Target, a nucleotidyltransferase domain-containing protein from Candidatus Nanohalobium constans: MSELPHRKAFEQFAEQAQKELGDSLDKLFLYGSVACDQQTEQSDVDILAVVEVTDQKEKLRDIAFEIGIQYGISFSPIVKTEKEYEEMKNTVYGREVRSTGELYV

Starting binder, a nanobody (VHH): EVQLVESGGGLVQPGGSLRLSCAASGRNVSIYIAGWFRQAPGQEREFVALIRMSSGYTDYSDSAKGRFTISRDNAKNTVYLQMNSLKPEDTGVYFCAAYLSSDLGKLYWGQGTQVTVSS

Predicted starting complex, target first:
Amino acid sequence: MSELPHRKAFEQFAEQAQKELGDSLDKLFLYGSVACDQQTEQSDVDILAVVEVTDQKEKLRDIAFEIGIQYGISFSPIVKTEKEYEEMKNTVYGREVRSTGELYV
Amino acid sequence: EVQLVESGGGLVQPGGSLRLSCAASGRNVSIYIAGWFRQAPGQEREFVALIRMSSGYTDYSDSAKGRFTISRDNAKNTVYLQMNSLKPEDTGVYFCAAYLSSDLGKLYWGQGTQVTVSS
């Protein structure tokens, strides 16, 4: 049985997101079961991304969905602006992502 | 309850054509981005093609380029796969997968439609 594609799919997503958004992509976290190497075939790729402005949210989500289709797996992108991230980063969810997730940007 | 329903599969001779359809069942359901996959017996499922419903942007696997065309009809909330110049190697179950505008966090799958290319 081949290795599950989730981490490879995330890596392709991260590369393309950085290429297309550049400095506008402030932070990118992989979290959840994939970050903990506990994914199953049905697991989502869980992402928290922080972008400079609102209209970049759709562009980033579209990249995730295209790659999800290409690999046949679900991406679950949560995308925040820098302002929204400052408001949520110290909530229970925000602290969990920062402490258990993998930061790529 | 939302489901994707494939149709249009069947038995065809080599060199023939088939047109597959994928429609989302349910009221007020819109496909955002969809793709086609196929799985031959004893093989892993493989990507065939995808389409963004809003722009019509498409992407194809190497095996599909030049012979298969993905298209959409936004008014009917339907995605199509036109398969031309079919070969025995194209035999398999073809699956539709899609993200829906009302639930972008979940990839929905159809149950598949059988395509058999044989003399």
């Amino acid at each position: 049985m081949s290795e599950l594609p989730h981490r490879k799919a995330f890596e392709q997503f991260a590369e393309q997101a950085q290429k297309e958004l550049g400095d506008s992509l402030d932070k990118l976290f992989l979290y959840g079961s994939v970050a903990c190497d506990q994914q199953t075939e049905q697991s989502d790729v869980d992402i928290l991304a922080v972008v400079e402005v609102t209209d970049q949210k759709e562009k980033l989500r579209d990249i995730a969905f295209e790659i999800g289709i290409q690999y046949g797996i679900s991406f679950s992108p949560i995308v925040k602006t820098e302002k929204e991230y400052e408001e949520m980063k110290n909530t229970v969810y925000g602290r969990e992502v920062r402490s258990t997730g993998e930061l790529y940007v | 309850e939302v489901q994707l329903v494939e149709s249009g599969g069947g038995l065809v001779q080599p060199g023939g054509s088939l047109r597959l359809s994928c429609a989302a069942s349910g009221r007020n359901v819109s496909i955002y981005i969809a793709g086609w996959f196929r799985q031959a017996p004893g093989q892993e499922r493989e990507f065939v093609a995808l389409i963004r419903m809003s722009s019509g942007y498409t992407d194809y696997s190497d095996s599909a380029k030049g012979r298969f065309t993905i298209s959409r009809d936004n008014a009917k909330n339907t995605v199509y796969l036109q398969m031309n110049s079919l070969k025995p190697e194209d035999t398999g179950v073809y699956f539709c997968a899609a993200y829906l505008s009302s639930d972008l966090g979940k990839l929905y799958w159809g149950q598949g439609t059988q395509v058999t290319v044989s003399s």

The site comprised a helical stretch of the target (Glu58, Asp62, Phe65, Glu66, Gly68, Ile69 and Gln70), the following loop (Gly72, Ile73 and Ser74) and a strand beginning at Phe75. The nanobody, numbered sequentially here, met it with all three CDRs and with framework residues Phe37, Phe47 and Trp109. Changes are always to the binder, and the starting sequence was the first working design. All structures and binding effects below were computed, not measured.

## Variant 1: Gly35Asp and Asp59Asn

Together, Gly35Asp in CDR1 and Asp59Asn in CDR2 made predicted affinity much lower. Gly35 had grazed target Ile69, and Asp59 had hydrogen-bonded to target Gln70. The variant had no reliable modelled pose. A carboxylate beside hydrophobic Ile69 could be costly, but the two effects could not be separated.

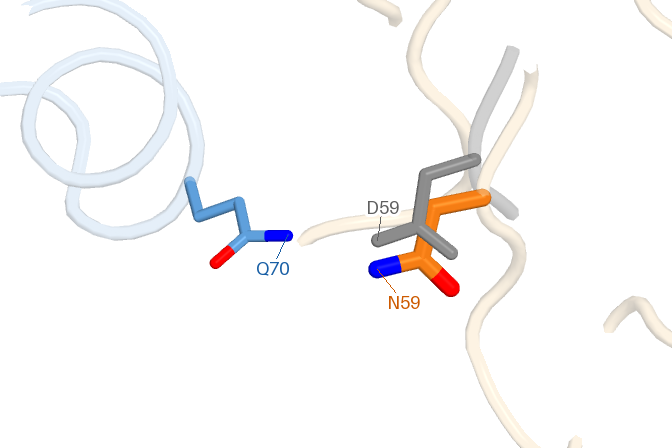
Asp59Asn beside target Gln70, with the old side chain gray, the new one orange and target residues blue. Only one of the repeated predictions is pictured each time, with dashes for its possible hydrogen bonds; the discussion ignores those that don't recur across predictions.

## Variant 2: Leu104Val

Leu104Val in CDR3 was predicted to impair binding severely. Leucine had rested against target Phe65, and with valine the complex could not be modelled confidently. In this sequence context, the shorter side chain may have reached the ring poorly.

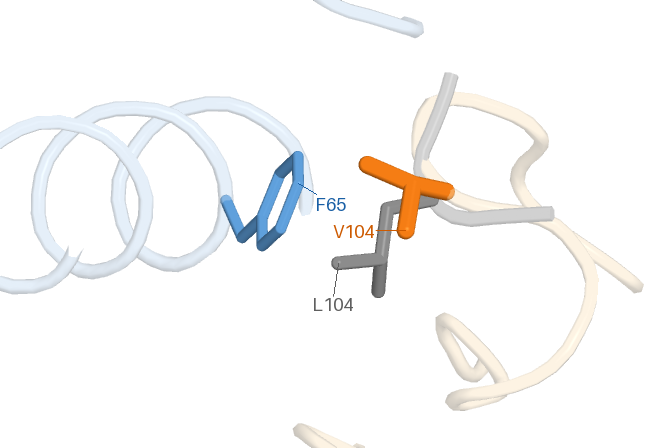
Leu104Val near target Phe65.

## Variant 3: Lys106Ser

Lys106Ser in CDR3 left predicted affinity about the same. Both residues only brushed target Ser74, suggesting that the lysine's length and charge contributed little. The change was not kept.

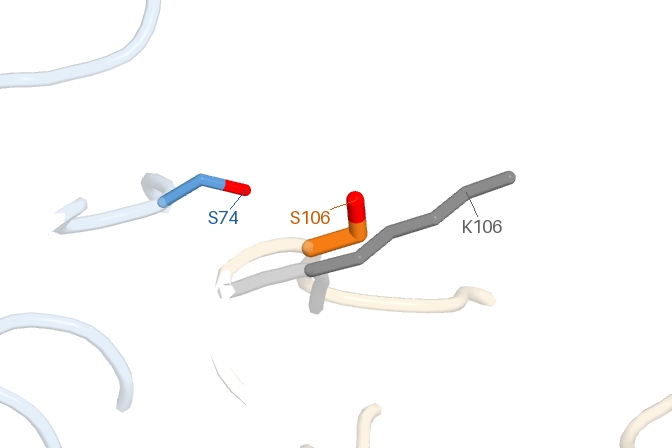
Lys106Ser near target Ser74.

## Variant 4: Ala34Gly and Leu104Gly

Pairing Ala34Gly in CDR1 with Leu104Gly in CDR3 was computed to be unfavorable. Position 34 lost its faint contact with target Ile69, while Gly104 merely skimmed Phe65, Phe75 and Pro77. Binder Arg52 gained a salt bridge to Asp62, and binder Tyr99 reached Gly68 and Ser74. These gains apparently did not offset the lost leucine packing or the added flexibility of the glycines.

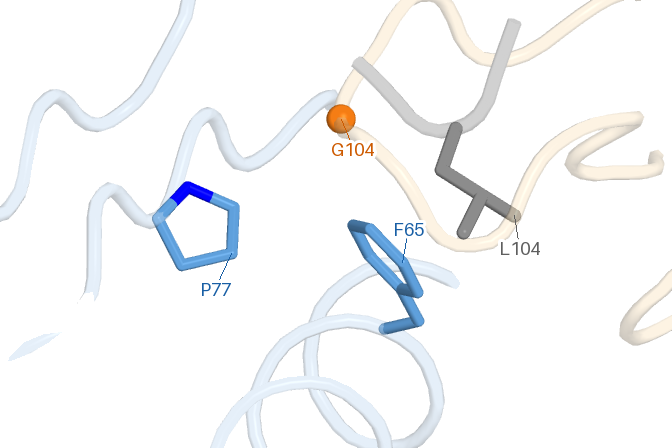
Leu104Gly with target Phe65 and Pro77.

## Variant 5: Tyr32Gly and Gly35Ala

With Tyr32Gly and Gly35Ala in CDR1, the nanobody was far less likely to bind, by the model. Tyr32 had hydrogen-bonded to target Glu58 and Asp62 and lain against Asp62 and Phe65. No trustworthy pose emerged. Removing the ring or crowding position 35, near target Ile69, could each have been responsible. The starting sequence remained the working design.

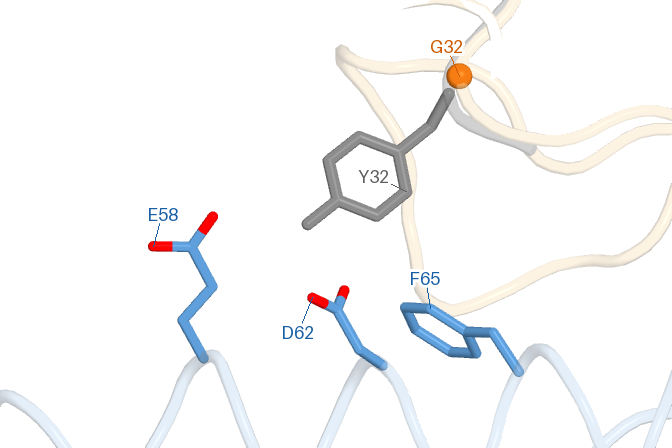
Tyr32Gly with target Glu58, Asp62 and Phe65.

## Variant 6: Ile33Val and Tyr99Phe

Ile33Val in CDR1 and Tyr99Phe in CDR3 were jointly predicted to improve binding. Val33 kept target Phe65 and Glu66 but no longer reached Ile69. Phe99 gave up the tyrosine's hydrogen bond to the Phe75 backbone and extended its packing from Phe65 and Ile69 to Gly68 and Ser74.

Elsewhere, binder Gly105 formed a backbone-to-backbone hydrogen bond with Phe75. Binder Arg52 gained a salt bridge to Asp62, while Tyr32 lost contact with that aspartate. Trimming the two side chains may have let CDR3 settle against the strand, though neither change was tested alone. Both entered the working design.

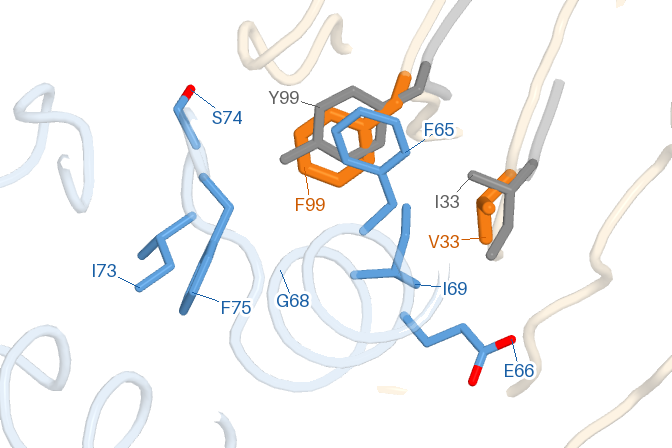
Ile33Val and Tyr99Phe with target Phe65, Glu66, Ile69, Ser74 and Phe75.

## Variant 7: Tyr32Phe

Tyr32Phe in CDR1 was computed to be roughly neutral. By now Tyr32 only packed against target Phe65, and phenylalanine did likewise, so the hydroxyl seemed dispensable. Tyrosine stayed.

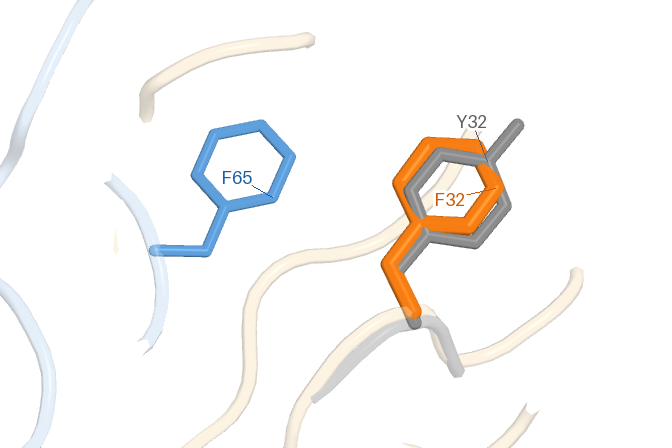
Tyr32Phe beside target Phe65.

## Variant 8: Tyr57Arg

Predicted affinity was higher with Tyr57Arg in CDR2. Tyrosine had leaned on target Glu66; arginine preserved that contact and added a salt bridge. A long, positive side chain plausibly suited this acidic face of the helix, and Arg57 joined the working design.

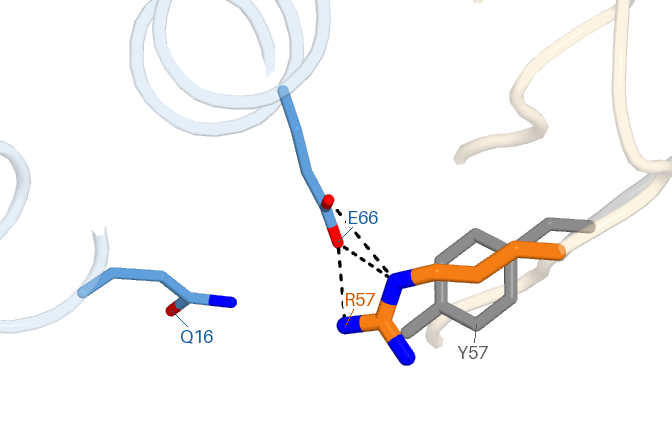
Tyr57Arg with target Gln16 and Glu66.

## Variant 9: Ala97Phe

Ala97Phe, at the base of CDR3, was expected to hurt considerably, and it was dropped. Alanine had made only glancing contact with target Ile69, and the variant gave no dependable pose. Several binder side chains already surrounded Ile69, probably leaving no room for another ring.

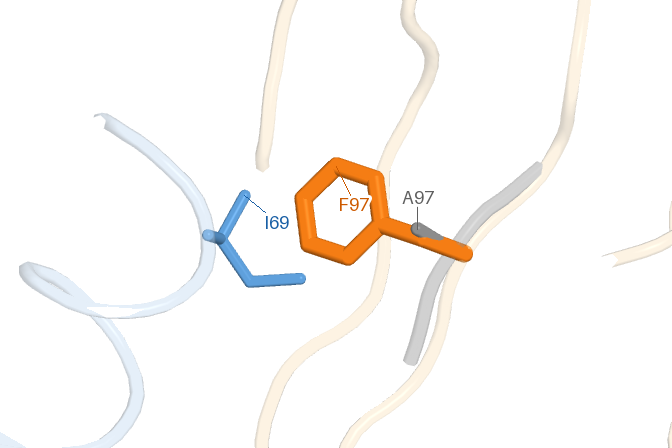
Ala97Phe laid onto the earlier design's pose, near target Ile69.

## Variant 10: Gly105Tyr

Gly105Tyr in CDR3 was computed to be strongly unfavorable. Tyrosine lay along target Ser76, Pro77 and Ile78, but the glycine's backbone hydrogen bond to Phe75 disappeared, as did binder Phe47's contact with Ile69. The bulky side chain seemed to buy peripheral packing at the expense of the central fit. Glycine was retained.

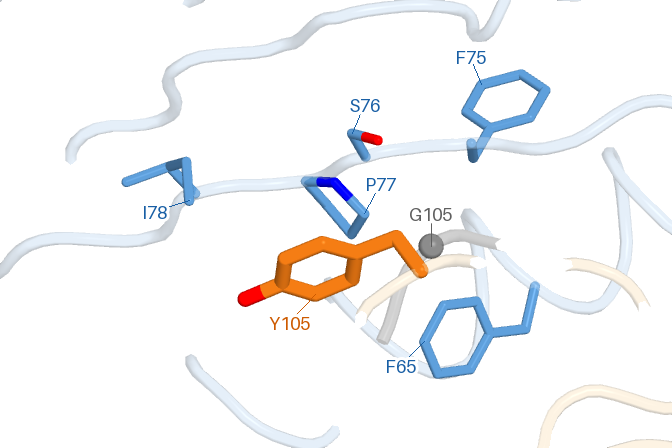
Gly105Tyr with target Phe75, Ser76, Pro77 and Ile78.

## Variant 11: Phe99Trp

Phe99Trp in CDR3 made binding much less likely, by the model, and was set aside. Phenylalanine had nestled among target Phe65, Gly68, Ile69 and Ser74, whereas tryptophan could not be placed with confidence. This space had accommodated a single ring, with or without a hydroxyl, but the fused rings were probably too large.

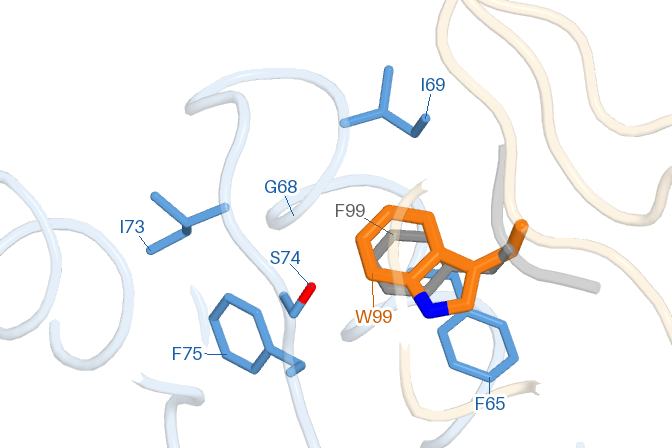
Phe99Trp among target Phe65, Gly68, Ile69 and Ser74.

## Variant 12: Leu50Ile

For Leu50Ile in CDR2, predicted affinity fell sharply. Leucine had touched target Glu66, Ile69 and Gln70, and isoleucine no longer reached Gln70. Binder Asp59 also lost its hydrogen bond to Gln70, and Phe47 came off Ile69. Branching nearer the backbone apparently disturbed the neighbors, despite the unchanged size. Leu50 stayed.

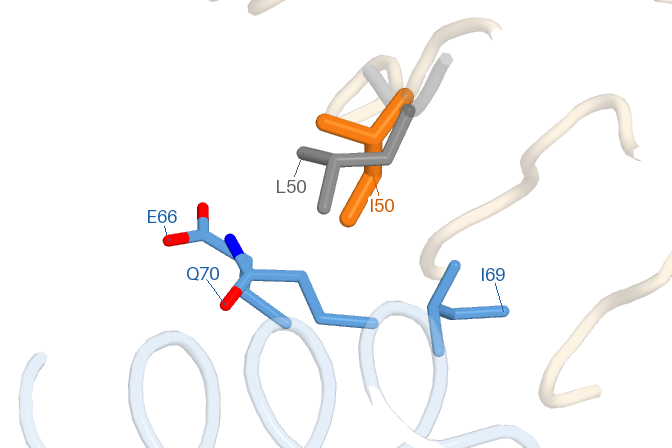
Leu50Ile with target Glu66, Ile69 and Gln70.

## Variant 13: Leu104Val

Leu104Val, now made alongside Val33, Arg57 and Phe99, was expected to help. In this background leucine only grazed target Phe65, while valine packed against it. The same change had been strongly unfavorable in variant 2, so the intervening changes had probably altered how CDR3 approached the ring. Val104 was carried forward.

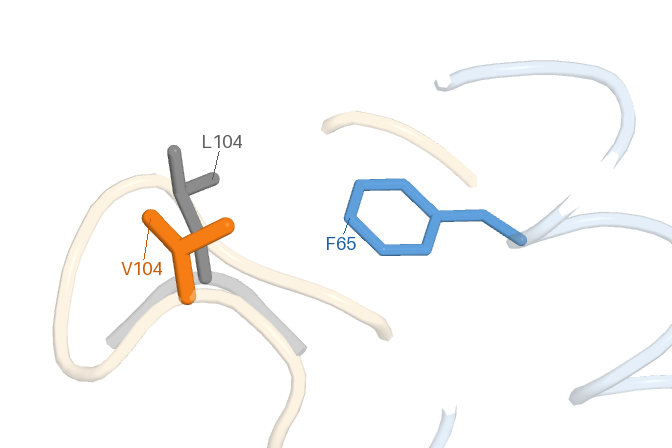
Leu104Val against target Phe65.

## Variant 14: Arg52Ser

Arg52Ser in CDR2 was computed to be favorable. Arginine had lain against target Asp62 and Glu66, forming a salt bridge with the latter. Serine instead hydrogen-bonded to Asp62, and binder Arg57 gained a salt bridge to target Glu20. Two arginines may have been competing around Glu66, so that removing one freed the other. Ser52 entered the working design.

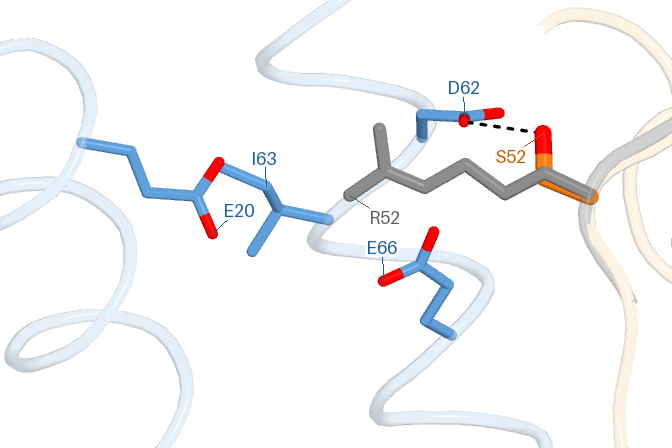
Arg52Ser with target Glu20, Asp62 and Glu66.

## Variant 15: Leu107Phe

Leu107Phe in CDR3 was predicted to impair binding greatly and was not adopted. Leucine had packed on target Gly72 and Ile73, with a backbone hydrogen bond to Ser74. Phenylalanine extended the packing to Ile69 and Ser74 but lost that bond. Binder Phe47, Phe99 and Val104 also lost contact with Ile69, Phe75 and Phe65, respectively, suggesting that the ring wedged the surfaces apart.

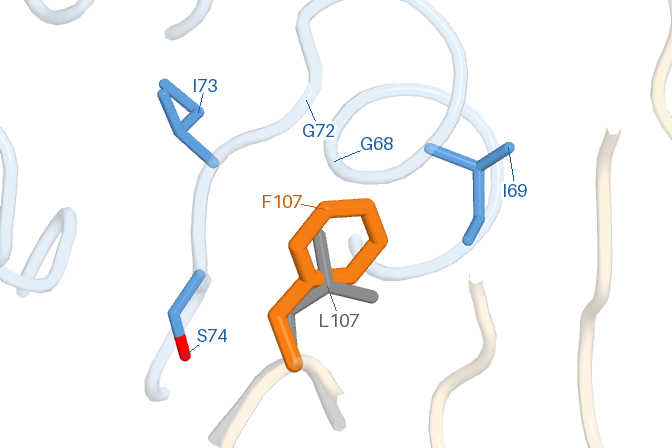
Leu107Phe with target Ile69, Gly72, Ile73 and Ser74.

## Variant 16: Asp59Glu

Asp59Glu in CDR2 had little effect on predicted affinity. The hydrogen bond to target Gln70 gave way to a faint contact, while binder Leu107 picked up Ile69. The two shifts may have cancelled. Aspartate was kept.

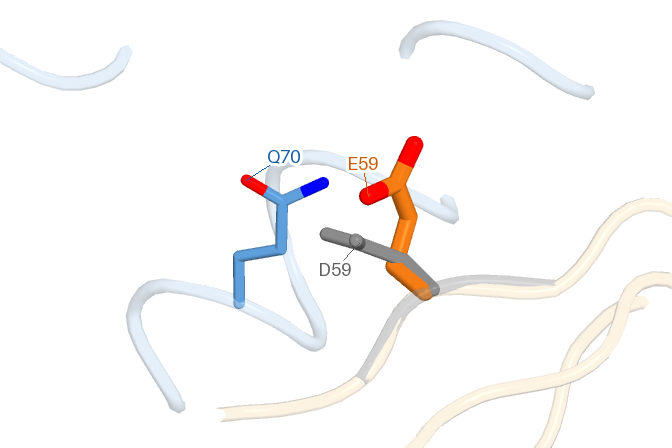
Asp59Glu near target Gln70.

## The final design and the site's preferences

The best design was variant 14, carrying Ile33Val, Arg52Ser, Tyr57Arg, Tyr99Phe and Leu104Val. Its interface was modelled confidently, and its predicted affinity was much higher than that of the starting nanobody.

Final sequence: EVQLVESGGGLVQPGGSLRLSCAASGRNVSIYVAGWFRQAPGQEREFVALISMSSGRTDYSDSAKGRFTISRDNAKNTVYLQMNSLKPEDTGVYFCAAFLSSDVGKLYWGQGTQVTVSS

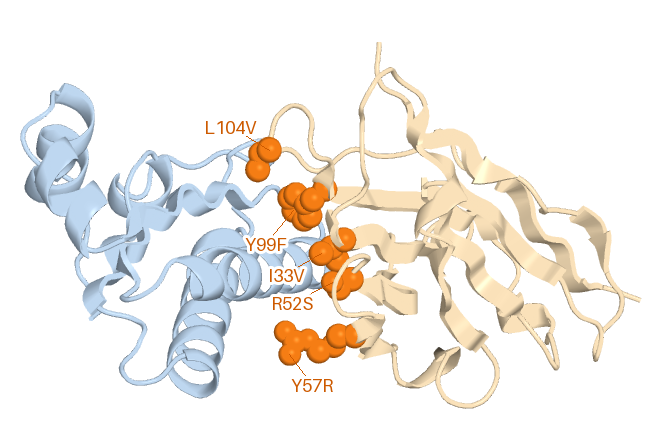
The final complex, with the target pale blue, the binder pale orange and side chains that differ from the start as orange spheres.

The predictions favored closely fitted hydrophobic side chains around target Phe65 and Ile69. Binder Tyr32, Val33, Phe99 and Val104 covered Phe65, while Phe37, Phe47, Leu50 and Phe99 enclosed Ile69. Either tyrosine or phenylalanine served at position 32, and the preference for valine at 104 depended on the surrounding sequence.

Along the target's loop and strand, the model favored backbone hydrogen bonds, from binder Gly105 to Phe75 and from Leu107 to Ser74, with Trp109 resting on Gly72. On the acidic face, it preferred an arginine at 57 to bridge Glu20 and Glu66, and a small polar residue at 52 for Asp62. Position 59, beside Gln70, accepted either acidic residue, and 106 tolerated serine.

The changes to avoid, by these predictions, were larger aromatic side chains at 97, 99, 105 and 107, and isoleucine at 50. Both variants that replaced Gly35 also fared poorly, although each carried a second change. Extra contacts tended not to pay when they displaced the packing on Ile69 or the backbone bonds to Ser74 and Phe75.